# Designing a minibinder against UPF0125 protein CODIS_20720

The target is UPF0125 protein CODIS_20720, from Pseudomonadota.

Target sequence: MNIGVAYADRFKQVWLKLEVPDGSTVLEAIEHSGMLEQFPEIDLDKQKVGIFGKVTKLDATVEEDARIEIYREITADPELVERRDE

Starting binder sequence: SRRRRYEEYRRASRRLVQAAIDGDAAEFRRVLRDYFGRDDSPSPLAAQIFRFPVADYLESGSPAARRRLLRFYRDYFRDNPEARRFAESRLAAQ

In silico complex, binder last:
Amino acid sequence: MNIGVAYADRFKQVWLKLEVPDGSTVLEAIEHSGMLEQFPEIDLDKQKVGIFGKVTKLDATVEEDARIEIYREITADPELVERRDE
Amino acid sequence: SRRRRYEEYRRASRRLVQAAIDGDAAEFRRVLRDYFGRDDSPSPLAAQIFRFPVADYLESGSPAARRRLLRFYRDYFRDNPEARRFAESRLAAQ
């Protein structure tokens, strides 16, 4: 079945389109897409995912023409390491 | 059905983007609540969910509409540094 996996980092959105076996889960689809290799910072234990703007679980079954969306971790603590040079 | 879910998403996304272009925060909040299940207040998750309709629109929208959309995104989600940075970087590239 044909699906999409999308992720938006700080600077761009990437939308990968792929074919997966019928009955694939959200997790399996993300793994087959190559998205985790392209964006090593993705941590599915911390980040929510959705389909068509609605949050879903990694073990949910994916349907034809779905777009899986990986949402960035909701923590922009200004006191993190990137600010230690200030 | 699958087709019905997709068409509902497309309509909701278009309404959300158009409300943002028009500066109509009340309509924007209504669509976020009614389709996307998000409360009226800005939130980091809502910013991330809306990021995808924004990115979809930026591929085909007019330059003026893109700028209005990005300004709304920056201002509505101003308490989210990542949302501000994304919008500002895209506005600077215009």
């Amino acid at each position: 079945m044909n699906i999409g996996v999308a992720y938006a980092d700080r600077f761009k959105q990437v939308w990968l389109k792929l074919e997966v076996p019928d009955g694939s889960t959200v997790l399996e689809a993300i793994e087959h897409s190559g998205m985790l290799e392209q964006f090593p910072e993705i941590d599915l234990d911390k980040q929510k995912v959705g389909i068509f703007g609605k949050v879903t679980k990694l073990d949910a079954t994916v349907e034809e023409d779905a777009r899986i969306e990986i949402y960035r971790e909701i923590t922009a603590d200004p006191e993190l390491v990137e600010r230690r040079d200030e | 059905s699958r087709r019905r879910r997709y068409e509902e998403y497309r309509r909701a996304s278009r309404r959300l983007v158009q409300a943002a272009i028009d500066g109509d925060a009340a309509e924007f909040r209504r669509v976020l609540r009614d389709y996307f299940g998000r409360d009226d207040s800005p939130s980091p998750l809502a910013a991330q969910i809306f990021r995808f309709p924004v990115a979809d629109y930026l591929e085909s929208g007019s330059p003026a509409a893109r700028r209005r959309l990005l300004r709304f995104y920056r201002d509505y989600f101003r308490d989210n540094p990542e949302a501000r940075r994304f919008a500002e970087s895209r506005l600077a590239a215009q």

Nothing here is measured in an experiment: structures and binding effects alike are computed predictions.

## Helices 5 and 1

Round 1. Would R90K, in the binder's helix 5, be a gain or a loss for binding?

Result: Neither, as predicted. Lys90 keeps the hydrogen bond that Arg90 makes to the backbone of target Phe11, so either long, positive side chain seems to serve. Binder Phe86 also comes to rest on Phe11. The starting design remains the reference, the best design so far and the basis for the next swap.

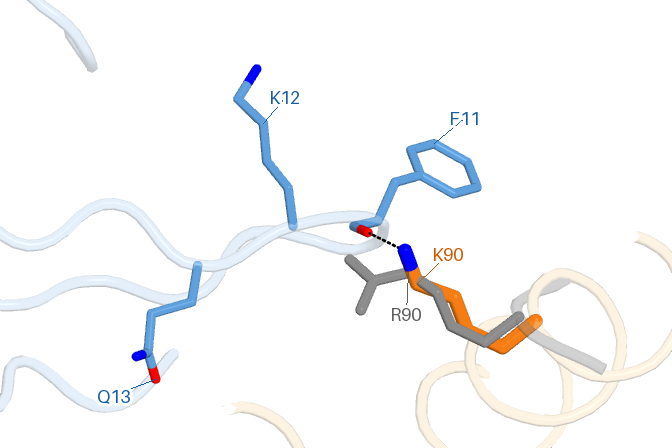
R90K with target Phe11, Lys12 and Gln13; close-ups show the old side chain in gray, the new one in orange and target residues in blue. Dashes in these pictures mark polar contacts in a single prediction; a bond that most other predictions lack is treated as absent in the text.

Round 2. Does Y6R, in helix 1, hurt or help binding?

Result: It helps predicted binding, and Y6R joins the reference. Tyr6 lies against target Phe52. Arg6 preserves that contact and adds a salt bridge to target Asp65. The likely advantage is that arginine offers both a hydrocarbon stem for the ring and a positive tip for the nearby acid.

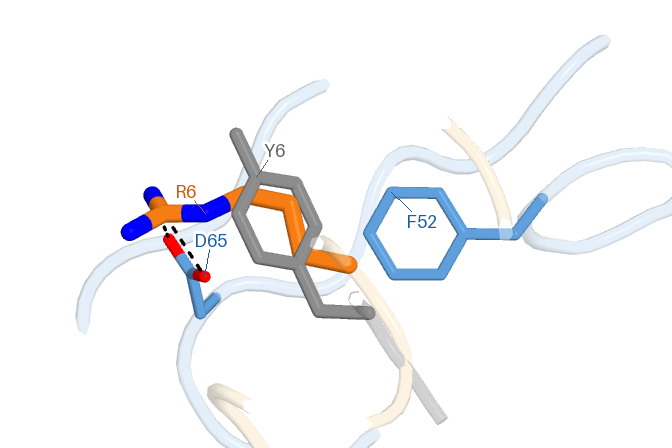
Y6R with target Phe52 and Asp65.

## Helices 2 and 3

Round 3. Is binding impaired by Q48R, in helix 3?

Result: No, predicted binding is preserved. Gln48 already touches target Tyr71 and Arg72. Arg48 also reaches Ile74 and hydrogen-bonds to the Arg72 backbone. Elsewhere, binder Arg85 leaves the like-charged target Arg10 for target Leu80, and binder Phe86 meets target Phe11. These extra contacts bring no clear benefit, and the reference keeps Gln48.

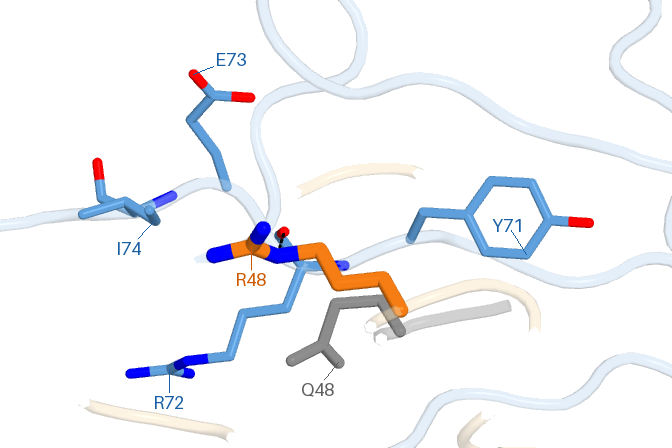
Q48R with target Tyr71, Arg72, Glu73 and Ile74.

Round 4. Does F36I/L45A, spanning helices 2 and 3, weaken the interaction?

Result: Yes, the modelled interaction weakens greatly, and both swaps are dropped. In the reference, Phe36 covers target Gly53, while Leu45 sits against target Lys48 and Tyr71. The variant cannot be placed reliably on the target, so its contacts are unknown. Lost hydrophobic bulk is a plausible cause, but neither swap can be blamed alone.

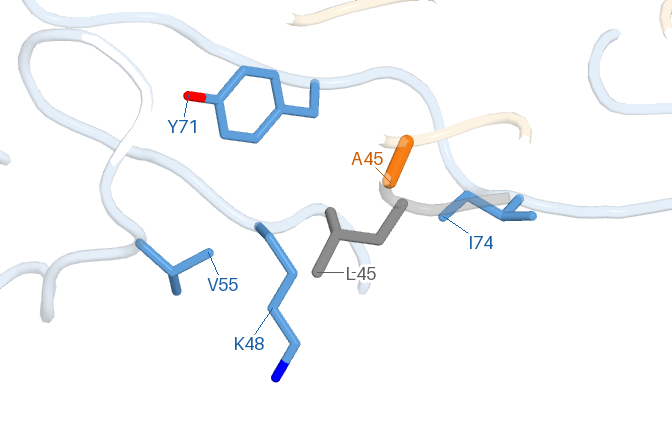
L45A with target Lys48, Val55, Tyr71 and Ile74.

Round 5. If F52L were made in the binder's helix 3, would binding suffer?

Result: Yes, binding is predicted to suffer, so the phenylalanine stays. Binder Phe52 spreads across target Ala6, Tyr7, Ala8, Gln13, Glu69 and Tyr71. Leucine reaches only Gln13 and Glu69, and binder Ile49 loses touch with target Gly53. A new hydrogen bond from binder Gln48 to the target Arg72 backbone does not compensate. This surface, mostly strands, appears to need a broad, flat ring.

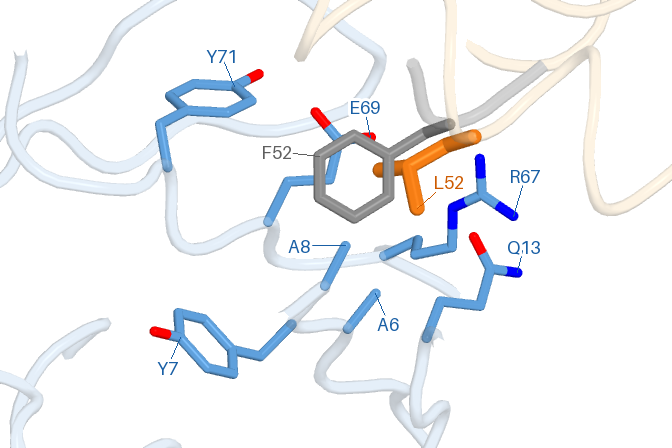
Binder F52L with target Ala6, Tyr7, Ala8, Gln13, Arg67, Glu69 and Tyr71.

Round 6. Is Y35I/I49V, in helices 2 and 3, a gain-of-affinity pair?

Result: No, predicted affinity falls sharply, and the pair is discarded. In the reference, Tyr35 hydrogen-bonds to the backbone of target Phe52 and leans on Lys54, while Ile49 meets target Gly53 and Tyr71. Both replacements are smaller and may leave gaps, but the model yields no trustworthy bound structure, and their effects cannot be separated.

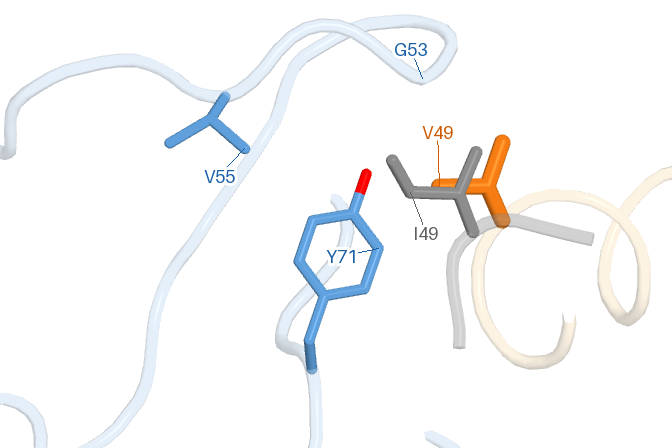
I49V with target Gly53, Val55 and Tyr71.

Round 7. Would A55S, in helix 3, be a gain or a loss?

Result: A predicted gain, and A55S enters the reference. Serine adds a small polar group, yet it simply rests on target Gln13 as alanine does. Binder Phe86 gains contact with target Phe11, but that also happens in rounds 1 and 3 without benefit. The contacts leave this improvement unexplained.

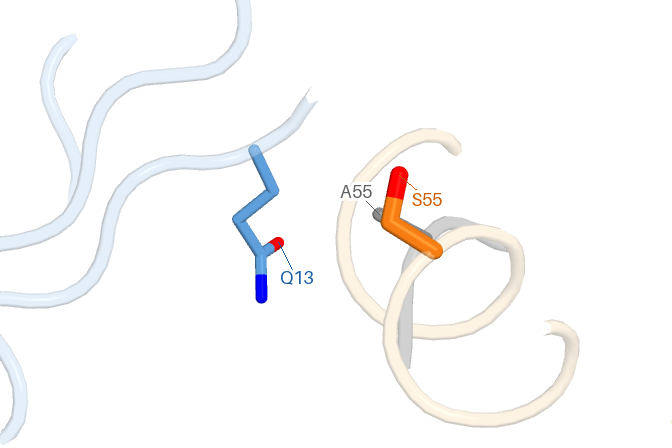
A55S with target Gln13.

Round 8. Does L45F, in helix 3, hurt or help?

Result: It hurts computed binding, and Leu45 stays. Phenylalanine keeps leucine's contacts with target Lys48, Tyr71 and Ile74 and adds Val55, while binder Gln48 gains a hydrogen bond to the target Arg72 backbone. These contacts do not account for a loss. Perhaps the rigid ring fits this space less comfortably than a branched aliphatic chain.

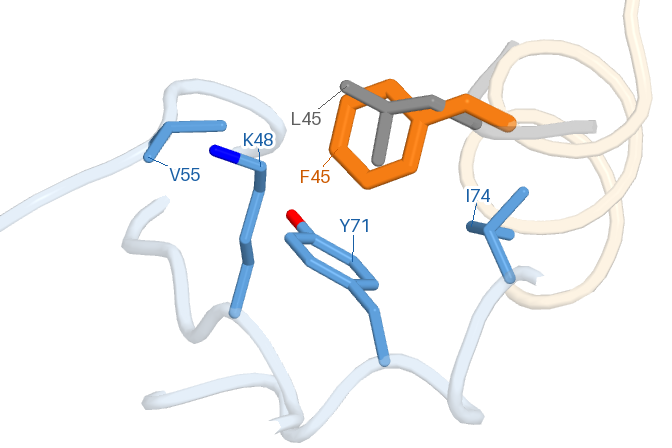
L45F with target Lys48, Val55, Tyr71 and Ile74.

## The loop before helix 5, and helix 3

Round 9. Is binding impaired by D79G, in the loop before helix 5?

Result: No, it is preserved in the prediction, and the reference is unchanged. Asp79 has no consistent partner on the target. Gly79 only grazes target Ala76, Asp77, Leu80 and Val81, while binder Arg78 settles against target Arg84. The loop seems to approach the target without gaining much grip.

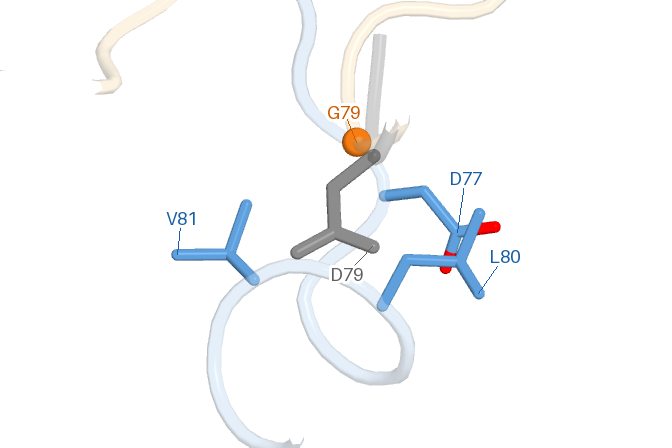
D79G with target Asp77, Leu80 and Val81, the old binder overlaid on the new pose.

Round 10. Does D79G/N80F, in the same loop, weaken the interaction?

Result: No, the modelled interaction tightens, and both swaps join the reference. Neither Asp79 nor Asn80 holds the target steadily. Now Gly79 forms a backbone-to-backbone hydrogen bond with target Asp77, and Phe80 lies on target Ile74 and Ala76. Binder Glu82 also gains contact with target Arg10 and Ile74.

Because D79G alone is neutral, adding N80F makes the difference, probably by anchoring the loop on a nonpolar patch. Whether it needs the flexible glycine beside it is untested.

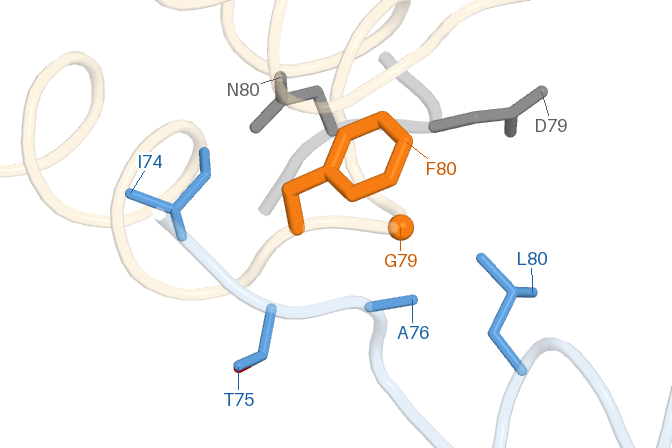
D79G/N80F with target Ile74, Thr75, Ala76 and Leu80.

Round 11. If L45E were made in helix 3, would binding suffer?

Result: Yes, predicted binding suffers, and the swap is dropped. Leu45 fits against target Lys48 and Tyr71, whereas Glu45 only brushes Lys48 and forms no salt bridge. The site seems to reward nonpolar contact more than an opposite charge. Taken with L45F, this suggests that shape and hydrophobicity both matter.

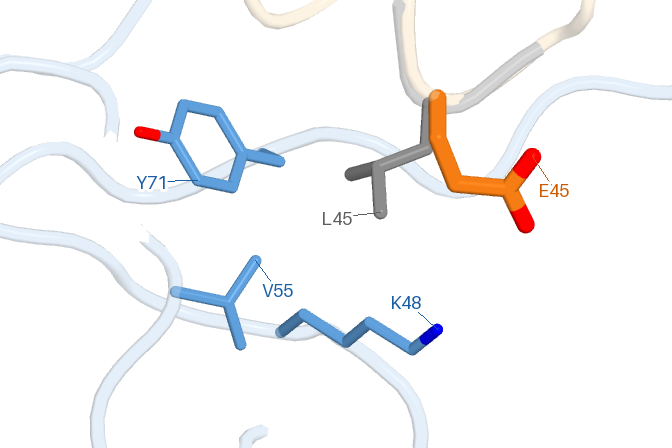
L45E with target Lys48, Val55 and Tyr71.

Round 12. Is F80L, in the binder's loop, a gain-of-affinity swap?

Result: No, predicted affinity is essentially unchanged, so Phe80 stays. Leucine covers target Ile74 and Ala76 just as phenylalanine does. In contrast to binder position 52, this site appears content with a sizeable hydrophobic side chain, aromatic or not.

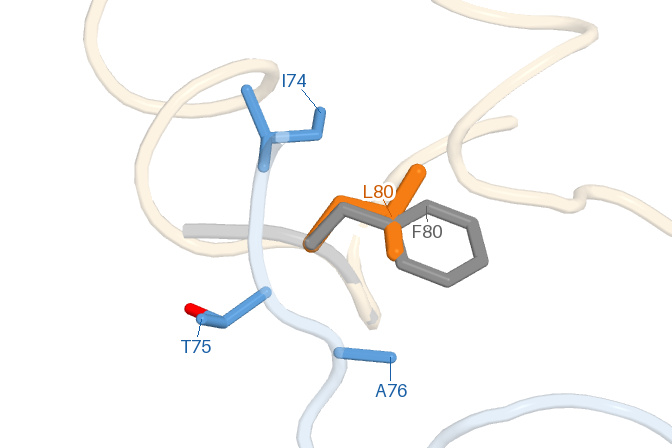
Binder F80L with target Ile74, Thr75 and Ala76.

Round 13. Would R78F, also in the loop, be a gain or a loss?

Result: A large predicted loss, and Arg78 is retained. Arg78 only skims target Leu80, and Phe78 finds no lasting partner. Binder Arg85 ends up near target Arg10, another positive charge, but the direct contacts hardly explain so large a drop. An exposed ring or an altered loop shape might contribute.

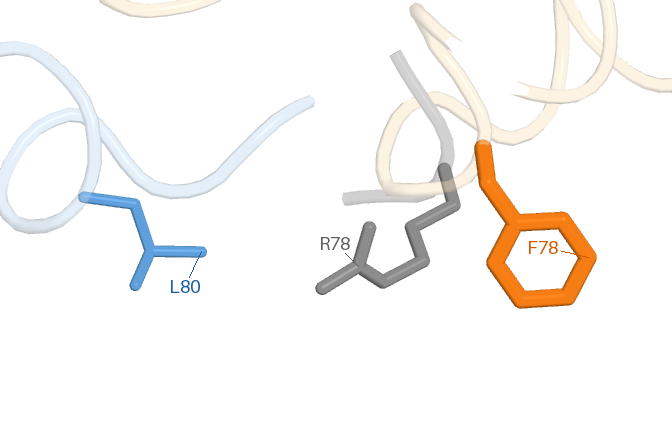
R78F with target Leu80.

Round 14. Does F52D, in the binder's helix 3, hurt or help?

Result: It hurts predicted binding severely and is discarded. Aspartate hydrogen-bonds to target Gln13 and forms a salt bridge with Arg67, but gives up the ring's broad packing. The binder shifts: Ile49 leaves target Gly53, and Arg51 loses both target Ala8 and its bond to the Asp9 backbone. As with F52L, lost coverage is the likely problem, and the new polar bonds do not repay it.

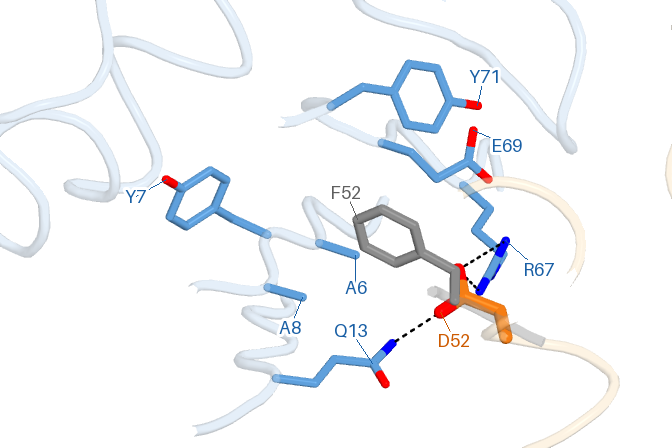
Binder F52D with target Ala6, Tyr7, Ala8, Gln13, Arg67, Glu69 and Tyr71.

## Across helices 1, 3 and 5

Round 15. Is binding impaired by R2K, in helix 1?

Result: No, computed binding is preserved, and the reference keeps Arg2. Arginine lies along target Glu63, Glu64 and Asp65, while lysine touches only Glu63. Both put a positive charge beside this acidic loop, and arginine's wider contact appears dispensable.

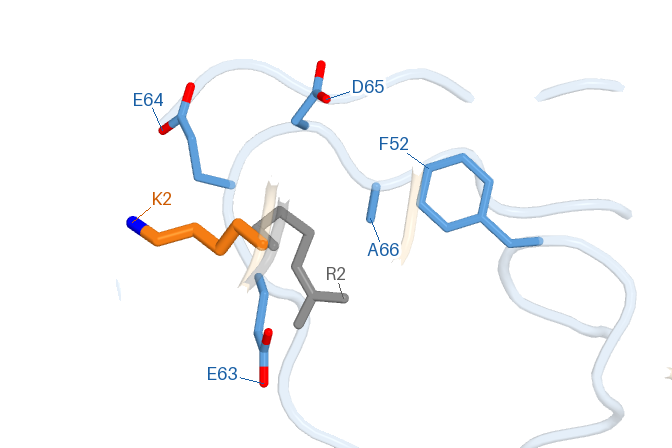
R2K with target Phe52, Glu63, Glu64, Asp65 and Ala66.

Round 16. If S55P/F86M were made in helices 3 and 5, would binding suffer?

Result: Yes, predicted binding suffers badly, and neither swap is kept. Pro55 still meets target Gln13, but Met86 trades the ring's packing on target Phe11 for faint contact with Arg10 and Phe11. Binder Ile49 and Arg51 lose target Gly53 and Ala8 respectively, although binder Tyr9 gains packing against target Arg67. Proline may distort helix 3, and the missing ring may matter too; this round cannot separate them.

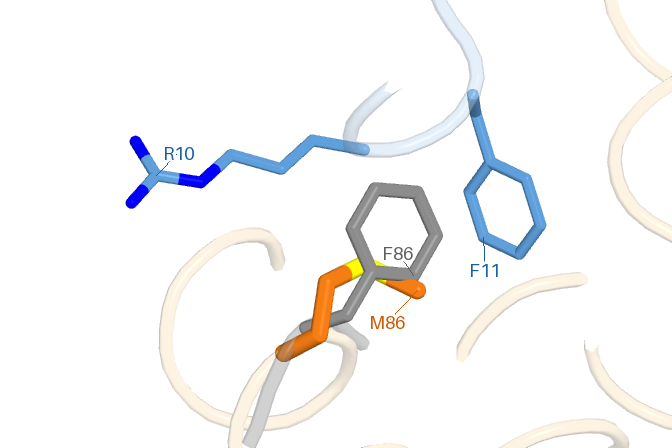
F86M with target Arg10 and Phe11, the old binder overlaid on the new pose.

Round 17. Is R51Y, in helix 3, a gain-of-affinity swap?

Result: No, it greatly reduces predicted affinity, so Arg51 stays. Both side chains touch target Ala8, but arginine hydrogen-bonds to the backbone of target Asp9, whereas tyrosine leans on Gln13 and bonds to its backbone instead. Binder Phe52 loses target Ala8, suggesting that the new ring disturbs its neighbour. Farther off, binder Glu82 loses target Ile74 and gains a salt bridge to target Arg10, which the like-charged binder Arg85 also approaches.

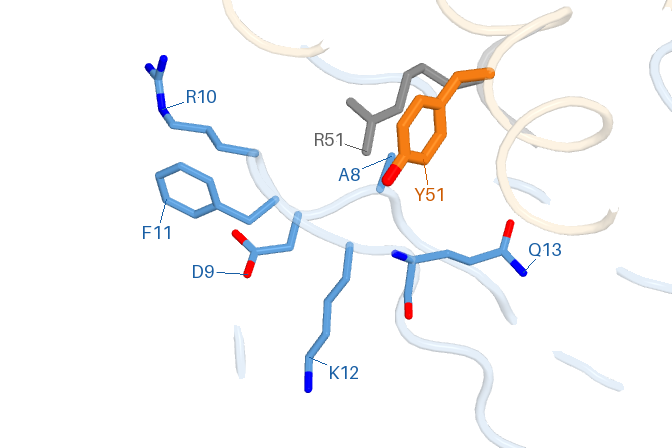
R51Y with target Ala8, Asp9, Arg10, Phe11, Lys12 and Gln13.

Round 18. Does Y9Q, in helix 1, weaken the interaction?

Result: No, the modelled interaction is essentially unaffected, and Tyr9 remains. Glutamine still touches target Phe52 but lacks tyrosine's hydrogen bond to target Arg67. Binder Arg2 also loses target Glu64, and binder Tyr35 loses its bond to the target Phe52 backbone. Those bonds seem to contribute little, perhaps because water can replace them.

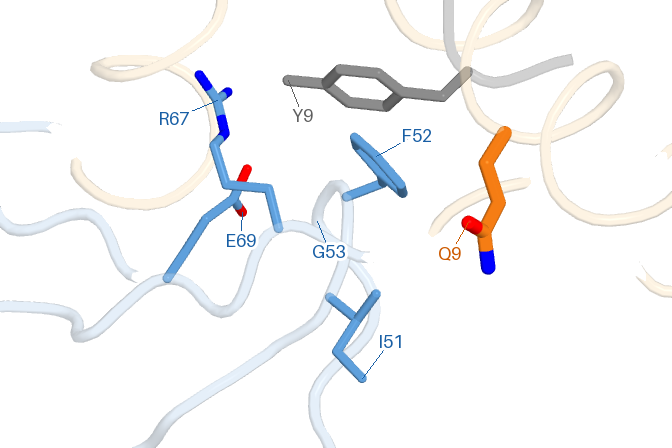
Y9Q with target Ile51, Phe52, Gly53, Arg67 and Glu69.

## The whole interface

The best design overall carries Y6R/A55S/D79G/N80F. It is predicted to bind far better than the start, and its interface is modelled with confidence.

Final binder sequence: SRRRRREEYRRASRRLVQAAIDGDAAEFRRVLRDYFGRDDSPSPLAAQIFRFPVSDYLESGSPAARRRLLRFYRDYFRGFPEARRFAESRLAAQ

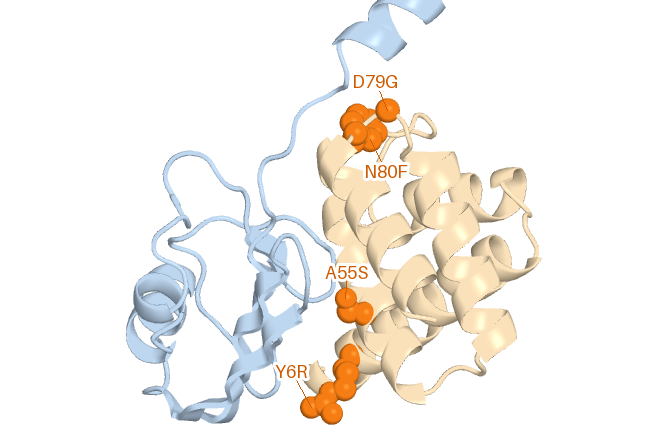
The final complex, with the target in pale blue, the binder in pale orange and side chains that differ from the start as orange spheres.

What does this target want from a binder? The predictions favor an interface centred on helix 3, with a broad aromatic ring at binder position 52, arginine at 51 to reach the target Asp9 backbone, and a leucine-sized hydrophobe at 45 against target Lys48 and Tyr71. Serine is preferred to alanine at 55, for reasons that remain unclear. Binder Tyr35, Phe36, Ile49 and Phe86 are prudent to keep, though the evidence comes only from paired swaps.

Around that centre, the predictions favor arginine at binder position 6, paired with target Asp65, and a loop with glycine at 79 and phenylalanine or leucine at 80, covering target Ile74 and Ala76. Binder positions 2, 9, 48 and 90 tolerate the polar or positive alternatives tried.

The predictions disfavor a smaller or acidic side chain at binder position 52, phenylalanine or glutamate at 45, and the aromatic replacements tried for Arg51 and Arg78. Proline within helix 3 is also suspect, though it is never tested alone.